# Designing a minibinder for ATP synthase F1 subunit delta

The target is ATP synthase F1 subunit delta from Ruminococcus gauvreauii.

Target sequence: MTQTAINYARVLYELAIPGERIEETGELLDKEPLVLNALKSPVVHMEEKYRVIDRIFPTELHSFLKVVCSYGRVDELQEILREYRKYVHQRRQIVDAVIEYVTPPGEAQEEKICAFLKKKYHAKQVVLEKIRKPELIGGFVLHVKDEEYDWSLKGRLQQLEQKLTRR

Starting binder sequence: GDDDFEELFEELRSLEKRFGSKERRIMRRMMRVVKRAARSVSEEDLEEMLSLLREFFREFSSSDSDDEDVEAVLQVMLRMVILAFRRAR

This is the structural model for those sequences.
């Protein structure tokens, strides 16, 4: 994370590009490392880099990506997009959370988790990523920002074990 | 210092003649902010530059989208804003 990446992310935010186009751009960079490598390469002429940008990336991103290329910052582009996403969520009061589970939460349980997060973090929206973790034995663990809420059976058993061994 | 609002200013001025009055108005406003902010970028200057960039980008997306002159101006304005961030601390 650099101040440069934060600044470029703020600039990108101000262009008000549809989120769908930003997602397309991020996916292209992740799925096509040869494209990213070509844009980074000092032996590829800038005109060729611009043609790659024109052909592959969404139109709304062309000017921004060309400026990033021209300043030699393509190596920070994925960090710029990560900072952009963080900035968008901060400005829109969106909380990102990861739930680790054994059995998928039902819709009612998911609604309760989202309501808890909205109240706890003063958020308007929650984006919940779900990851299966059978080793929890049961229940779930919720990760939000730098905090963890362990409501798993594994965690309850570990807490009980600690109390028994204390005395 | 070495990154130079004056160079970007002259580049934007040279492109101005290729546009109609609506685009020129936005470009002239950006040039005024850049000239005012040449030595020290205030928070107000930065917000105005961002607002002008957003306004010009909106005009680009709502008109004929495949215009190389519009893209050139956007690149200059993006560089102006990026430089402003670096000089604002």
């Amino acid at each position: 994370m650099t101040q440069t990446a934060i600044n470029y992310a703020r600039v990108l935010y101000e262009l008000a590009i549809p989120g769908e186009r930003i997602e397309e751009t991020g996916e292209l960079l992740d799925k096509e490392p040869l494209v990213l490598n070509a844009l980074k390469s000092p032996v590829v002429h800038m005109e060729e880099k611009y043609r790659v940008i024109d052909r592959i990336f969404p139109t709304e991103l062309h000017s921004f990506l060309k400026v990033v290329c021209s300043y030699g910052r393509v190596d920070e582009l994925q960090e710029i997009l990560r900072e952009y996403r963080k900035y968008v969520h901060q400005r829109r009061q969106i909380v990102d959370a990861v739930i680790e589970y054994v059995t998928p939460p039902g819709e009612a349980q998911e609604e309760k988790i989202c309501a808890f997060l909205k109240k706890k973090y003063h958020a308007k929206q929650v984006v919940l990523e779900k990851i299966r973790k059978p080793e929890l034995i049961g229940g779930f663990v919720l990760h939000v920002k730098d905090e963890e809420y362990d409501w798993s059976l594994k965690g309850r058993l570990q807490q009980l074990e600690q109390k028994l061994t204390r005395r | 210092g070495d990154d130079d609002f004056e160079e970007l200013f002259e580049e934007l001025r040279s492109l101005e003649k290729r546009f109609g009055s609506k685009e020129r108005r936005i470009m002239r406003r950006m040039m005024r902010v850049v000239k005012r902010a040449a030595r020290s970028v205030s928070e107000e200057d930065l917000e105005e530059m961002l607002s002008l960039l957003r306004e010009f980008f909106r005009e680009f997306s709502s008109s004929d989208s495949d215009d190389e002159d519009v893209e050139a101006v956007l690149q200059v304005m993006l560089r102006m804003v990026i430089l402003a961030f670096r000089r604002a601390r």

Every structure and binding effect described here is a computed prediction, and nothing has been measured.

## Along the binder's fourth helix

Problem 1. In helix 4 of the starting binder, what follows from changing phenylalanine 85 to histidine and arginine 86 to histidine?

Solution. The design ranks far worse, and the starting sequence remains the current lead. Binder Phe85 rests against target Asn7, Arg10 and Val11, while Arg86 has no stable partner on the target. With both histidines, the binder cannot be placed reliably. A smaller, more polar ring may cover target Val11 poorly, but the two replacements cannot be judged separately here.

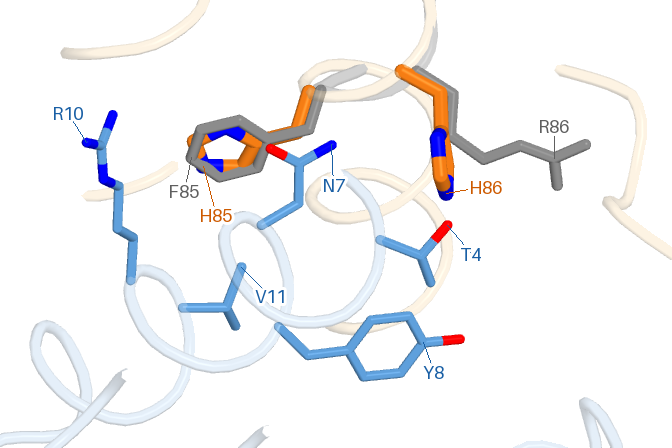
Phenylalanine 85 to histidine and arginine 86 to histidine, with old side chains in gray, new ones in orange, and target residues including Asn7, Arg10 and Val11 in blue. Only one of the repeated predictions is pictured each time, with dashes for its possible hydrogen bonds; only those that persist from model to model count as bonds in the text.

Problem 2. How does arginine 86 to leucine fare alone?

Solution. It ranks lower than the current lead. Neither side chain touches the target consistently, so direct contacts do not explain the result. Elsewhere, binder Phe57 loses its contact with target Glu60.

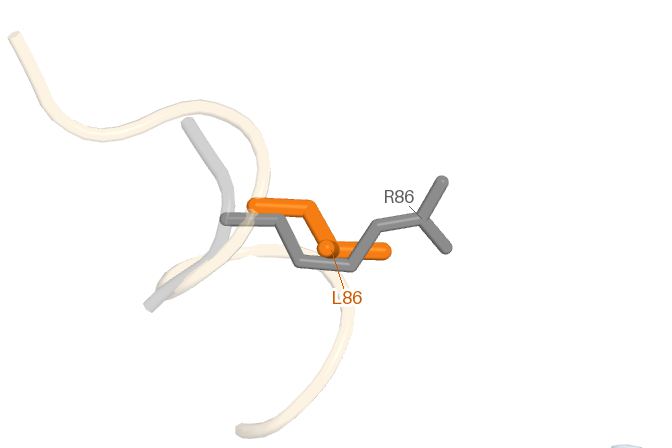
Arginine 86 to leucine, with no target residue near enough to be drawn.

Problem 3. What happens when helix 4 takes both leucine 78 to tyrosine and isoleucine 82 to aspartate?

Solution. The modelled interface deteriorates sharply. In the current lead, Leu78 nestles among target Leu15, Ser63 and Val67, and Ile82 meets the rings of target Tyr8 and Tyr71. The new design has no dependable binding position. Tyrosine may crowd this largely nonpolar surface, and aspartate brings it an unpaired charge, so either could be responsible.

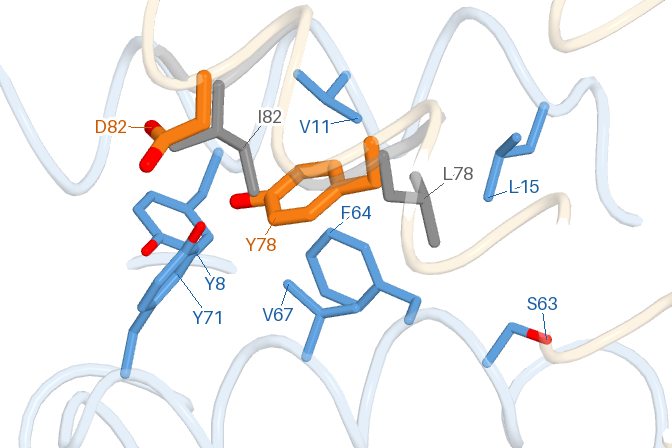
Leucine 78 to tyrosine and isoleucine 82 to aspartate, overlaid on the earlier design's pose near target Tyr8, Leu15, Val67 and Tyr71.

Problem 4. On the same helix, what is the effect of leucine 74 to phenylalanine with phenylalanine 85 to tyrosine?

Solution. The pair is predicted to be harmful. Binder Leu74 only grazes target Ser63, whereas Phe74 sits against it. Binder Tyr85 keeps the contacts with target Asn7, Arg10 and Val11, but binder Phe57 again parts from target Glu60. The extra bulk at 74 or the hydroxyl at 85 may disturb the fit.

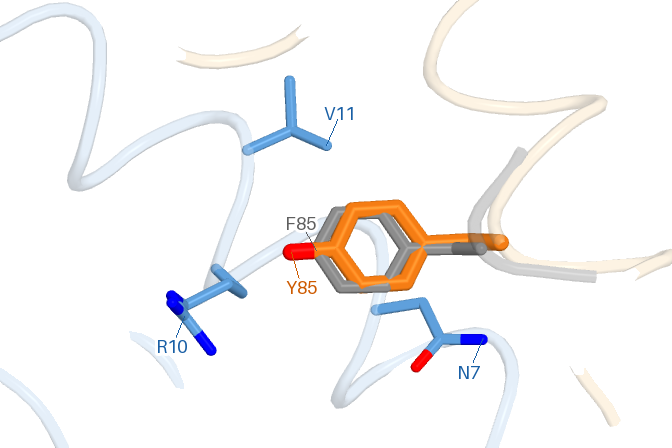
Phenylalanine 85 to tyrosine, beside target Asn7, Arg10 and Val11.

Problem 5. Where does a design combining isoleucine 82 to methionine and arginine 86 to leucine rank?

Solution. It ranks worse than the current lead. Binder Met82 retains target Tyr8 and Tyr71 and also reaches Val11 and Phe64. Binder Leu50 gains a contact with target Arg10, while binder Phe57 loses target Glu60. Leu86 alone already lowers the ranking and causes that same loss, so methionine need not be at fault.

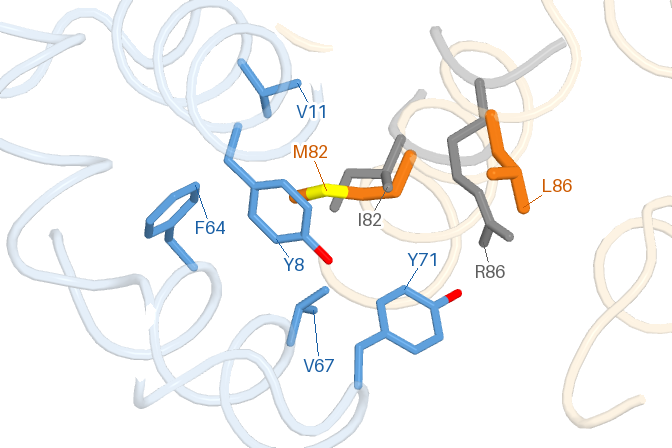
Isoleucine 82 to methionine and arginine 86 to leucine, with target Tyr8, Val11, Phe64, Val67 and Tyr71.

## Charged and nonpolar sites on helices 3 and 4

Problem 6. Earlier in helix 4, what does glutamate 71 to threonine do?

Solution. This replacement is predicted to be very harmful. Binder Glu71 lies along target Lys66 and forms a salt bridge with it, although the like charge of target Asp54 is close. With threonine, the binder's placement becomes uncertain. The bridge probably matters more than any relief from repulsion.

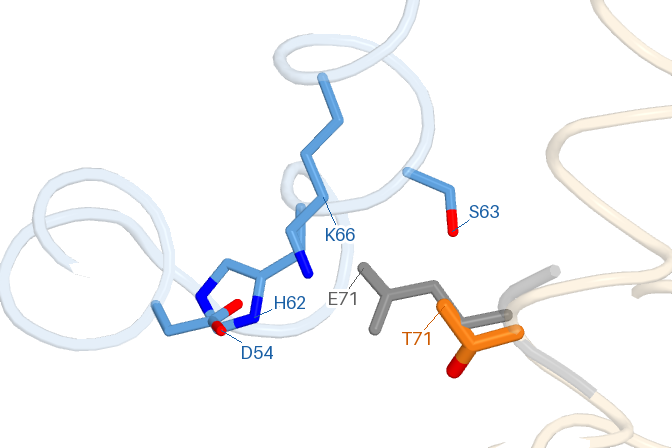
Glutamate 71 to threonine, near target Asp54, His62, Ser63 and Lys66.

Problem 7. Suppose arginine 54 to isoleucine, in helix 3, accompanies isoleucine 82 to tryptophan. What results?

Solution. The design ranks far lower, and no trustworthy complex emerges. Isoleucine cannot reproduce the salt bridge from binder Arg54 to target Glu14, and tryptophan may be too large for the space beside target Tyr8 and Tyr71. How much each contributes is unknown.

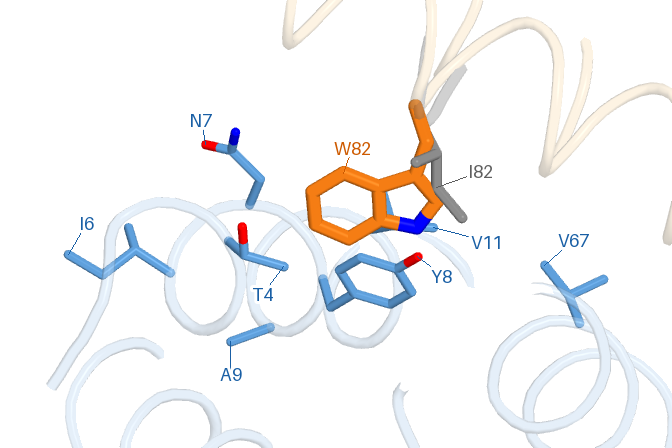
Isoleucine 82 to tryptophan, overlaid on the earlier design's pose near target Asn7, Tyr8, Val11 and Val67.

Problem 8. What about isoleucine 82 to serine by itself?

Solution. The modelled interface deteriorates severely, and the binder has no clear position on the target. Serine is small and polar, so it probably cannot shield the rings of target Tyr8 and Tyr71 from water as isoleucine does.

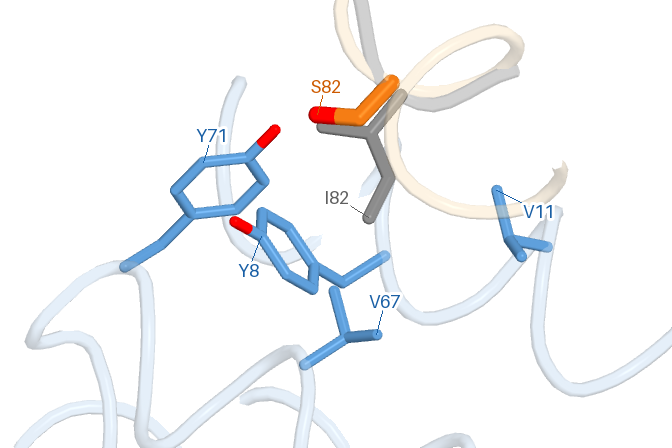
Isoleucine 82 to serine, overlaid on the earlier design's pose with target Tyr8, Val11, Val67 and Tyr71.

Problem 9. How does the binder respond to glutamate 71 to phenylalanine?

Solution. It ranks much worse and cannot be docked with confidence. An aromatic ring offers plenty of surface but no salt bridge to target Lys66. Since small threonine and large phenylalanine both fare badly, the missing negative charge is the likeliest shared cause.

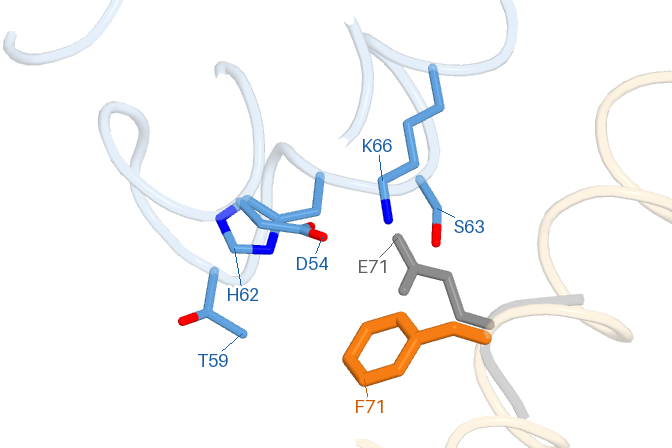
Glutamate 71 to phenylalanine, near target Asp54, Thr59, His62, Ser63 and Lys66.

Problem 10. What does isoleucine 82 to aspartate do when binder Leu78 is left in place?

Solution. The design ranks far lower, again without a reliable bound arrangement. A carboxylate is costly to strip of water, which plausibly makes it a poor substitute for isoleucine against target Tyr8 and Tyr71. Aspartate alone could account for the outcome of Problem 3, leaving the effect of binder Tyr78 unresolved.

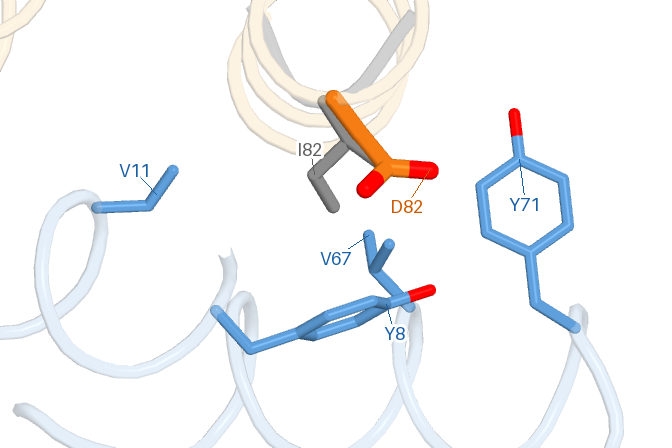
Isoleucine 82 to aspartate, overlaid on the earlier design's pose with target Tyr8, Val11, Val67 and Tyr71.

Problem 11. In the middle of helix 4, what comes of arginine 79 to lysine?

Solution. The modelled interface improves, and this design becomes the current lead. Binder Arg79 leans on target Val67 and Tyr71 and hydrogen bonds to Ser70. Lys79 keeps the first two contacts and the positive charge but gives up the hydrogen bond. Its slimmer chain may fit more easily, though the contacts alone do not explain the gain.

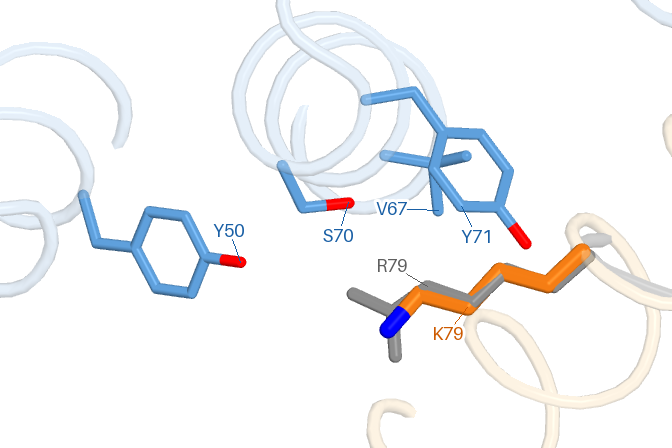
Arginine 79 to lysine, beside target Tyr50, Val67, Ser70 and Tyr71.

Problem 12. With Lys79 carried forward, how do arginine 54 to histidine and, in helix 4, glutamine 75 to glutamate fare?

Solution. Together they rank far worse. In the current lead, Arg54 touches target Glu14; His54 does too, adding a hydrogen bond to its backbone. Binder Glu75 keeps glutamine's contacts with target Ser63 and Val67 and adds Lys66, while binder Glu71 no longer lies against that lysine. The two binder glutamates may compete for it, or target Glu14 may need a positive neighbour. This design cannot distinguish those explanations.

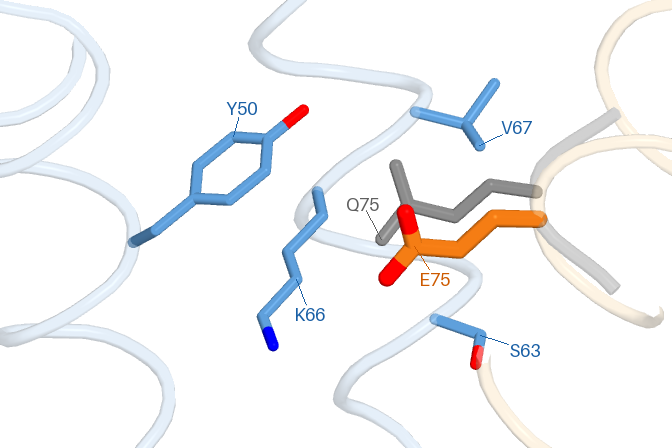
Glutamine 75 to glutamate, with target Tyr50, Ser63, Lys66 and Val67.

## Around the target's N-terminal helix

Problem 13. At the binder's C-terminus, what is the result of alanine 88 to leucine plus arginine 89 to glutamine?

Solution. The pair is predicted to be helpful, and both replacements join the current lead. Binder position 88 makes no lasting target contact before or after. Arg89 makes none either, but Gln89 reaches target Gln3. That contact may extend the interface, while leucine might act within the binder, so neither earns sole credit.

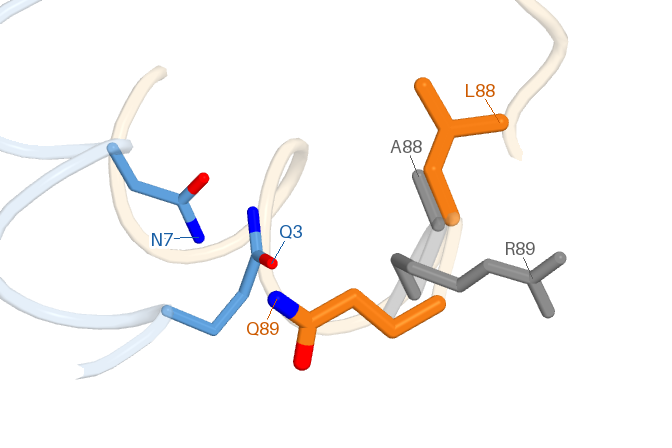
Arginine 89 to glutamine and alanine 88 to leucine, with target Gln3 and Asn7.

Problem 14. What happens with aspartate 66 to glutamate, in a binder loop, and phenylalanine 85 to lysine?

Solution. The modelled interface deteriorates greatly. Binder Asp66 hydrogen bonds to target His62 and sits near the like charge of target Asp54, whereas Glu66 engages neither. Binder Lys85 keeps target Asn7 but loses Arg10 and Val11. Trading a broad ring for a positive charge near target Arg10 is plausibly costly, and so is losing the loop's hydrogen bond.

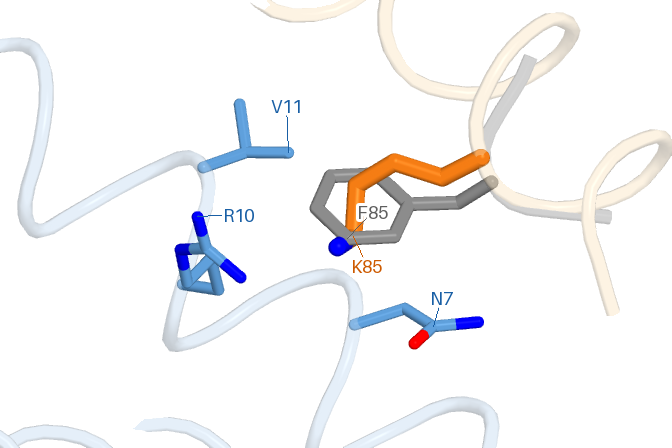
Phenylalanine 85 to lysine, near target Asn7, Arg10 and Val11.

Problem 15. How does a design with aspartate 4 to glutamate, in binder helix 1, and isoleucine 82 to leucine compare?

Solution. It ranks higher and becomes the current lead. Neither acid at position 4 holds a target contact. Binder Leu82 stays against target Tyr8 and exchanges Tyr71 for Val11. Leucine has isoleucine's size and nonpolar character but branches farther from the backbone, which may suit both this site and the helix. A contribution from binder Glu4 cannot be excluded.

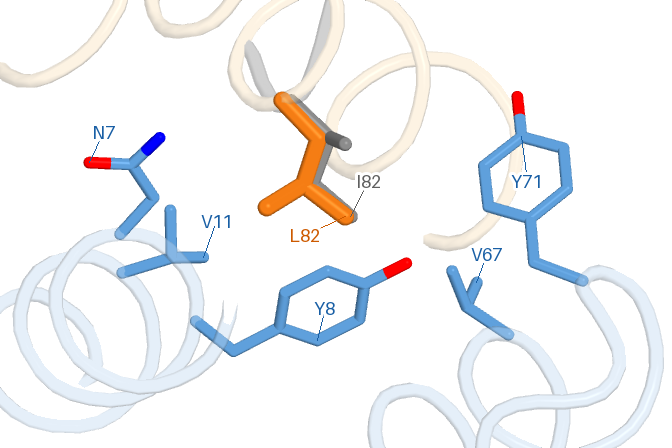
Isoleucine 82 to leucine, among target Asn7, Tyr8, Val11, Val67 and Tyr71.

Problem 16. In helix 3, what do leucine 50 to lysine and phenylalanine 57 to glutamine do?

Solution. They are predicted to be harmless, ranking about the same, and the current lead stays. Binder Lys50 keeps leucine's contact with target Glu14 and adds a salt bridge. Binder Phe57 touches target Leu15, Ile17 and Glu60; Gln57 retains only Leu15 but hydrogen bonds to its backbone. Elsewhere, binder Leu78 trades target Phe64 for Val11, binder Leu74 leaves target Ser63, and binder Asp66 is no longer close to target Asp54. The polar gains may offset the lost packing.

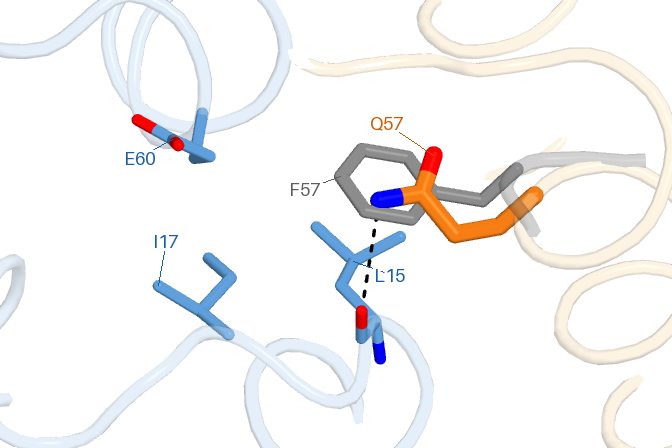
Phenylalanine 57 to glutamine, with target Leu15, Ile17 and Glu60.

## The whole interface

The best design is that of Problem 15, which ranks far better than the start and has a confidently predicted interface. It carries aspartate 4 to glutamate, arginine 79 to lysine, isoleucine 82 to leucine, alanine 88 to leucine and arginine 89 to glutamine.

Final binder sequence: GDDEFEELFEELRSLEKRFGSKERRIMRRMMRVVKRAARSVSEEDLEEMLSLLREFFREFSSSDSDDEDVEAVLQVMLKMVLLAFRRLQ

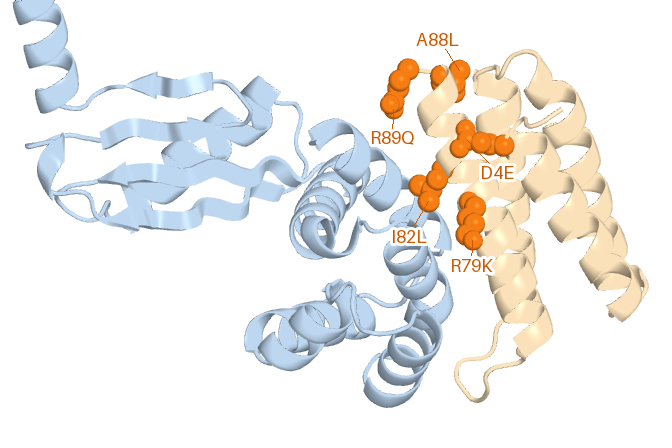
The final complex, with the target in pale blue, the binder in pale orange and side chains that differ from the start as orange spheres.

The predictions favor a nonpolar stripe on binder helix 4, where Leu78, Val81, Leu82 and Phe85 together cover target Tyr8, Val11, Leu15, Phe64 and Val67. Position 82 does best with a medium-sized aliphatic side chain. Position 85 appears to prefer phenylalanine, although its alternatives all come paired with other replacements.

Around that stripe, they favor glutamate at binder position 71 to pair with target Lys66, and lysine at 79 across target Val67 and Tyr71. Less directly, they support binder Asp66 at target His62, binder Arg54 at target Glu14, and binder Gln89 at target Gln3 and Asn7. Binder positions 50 and 57 accept either the original nonpolar pair or lysine with glutamine.

The clearest replacements to avoid, by these predictions, are serine or aspartate at 82, uncharged side chains at 71, and leucine at 86, even though that position has no consistent contact with the target.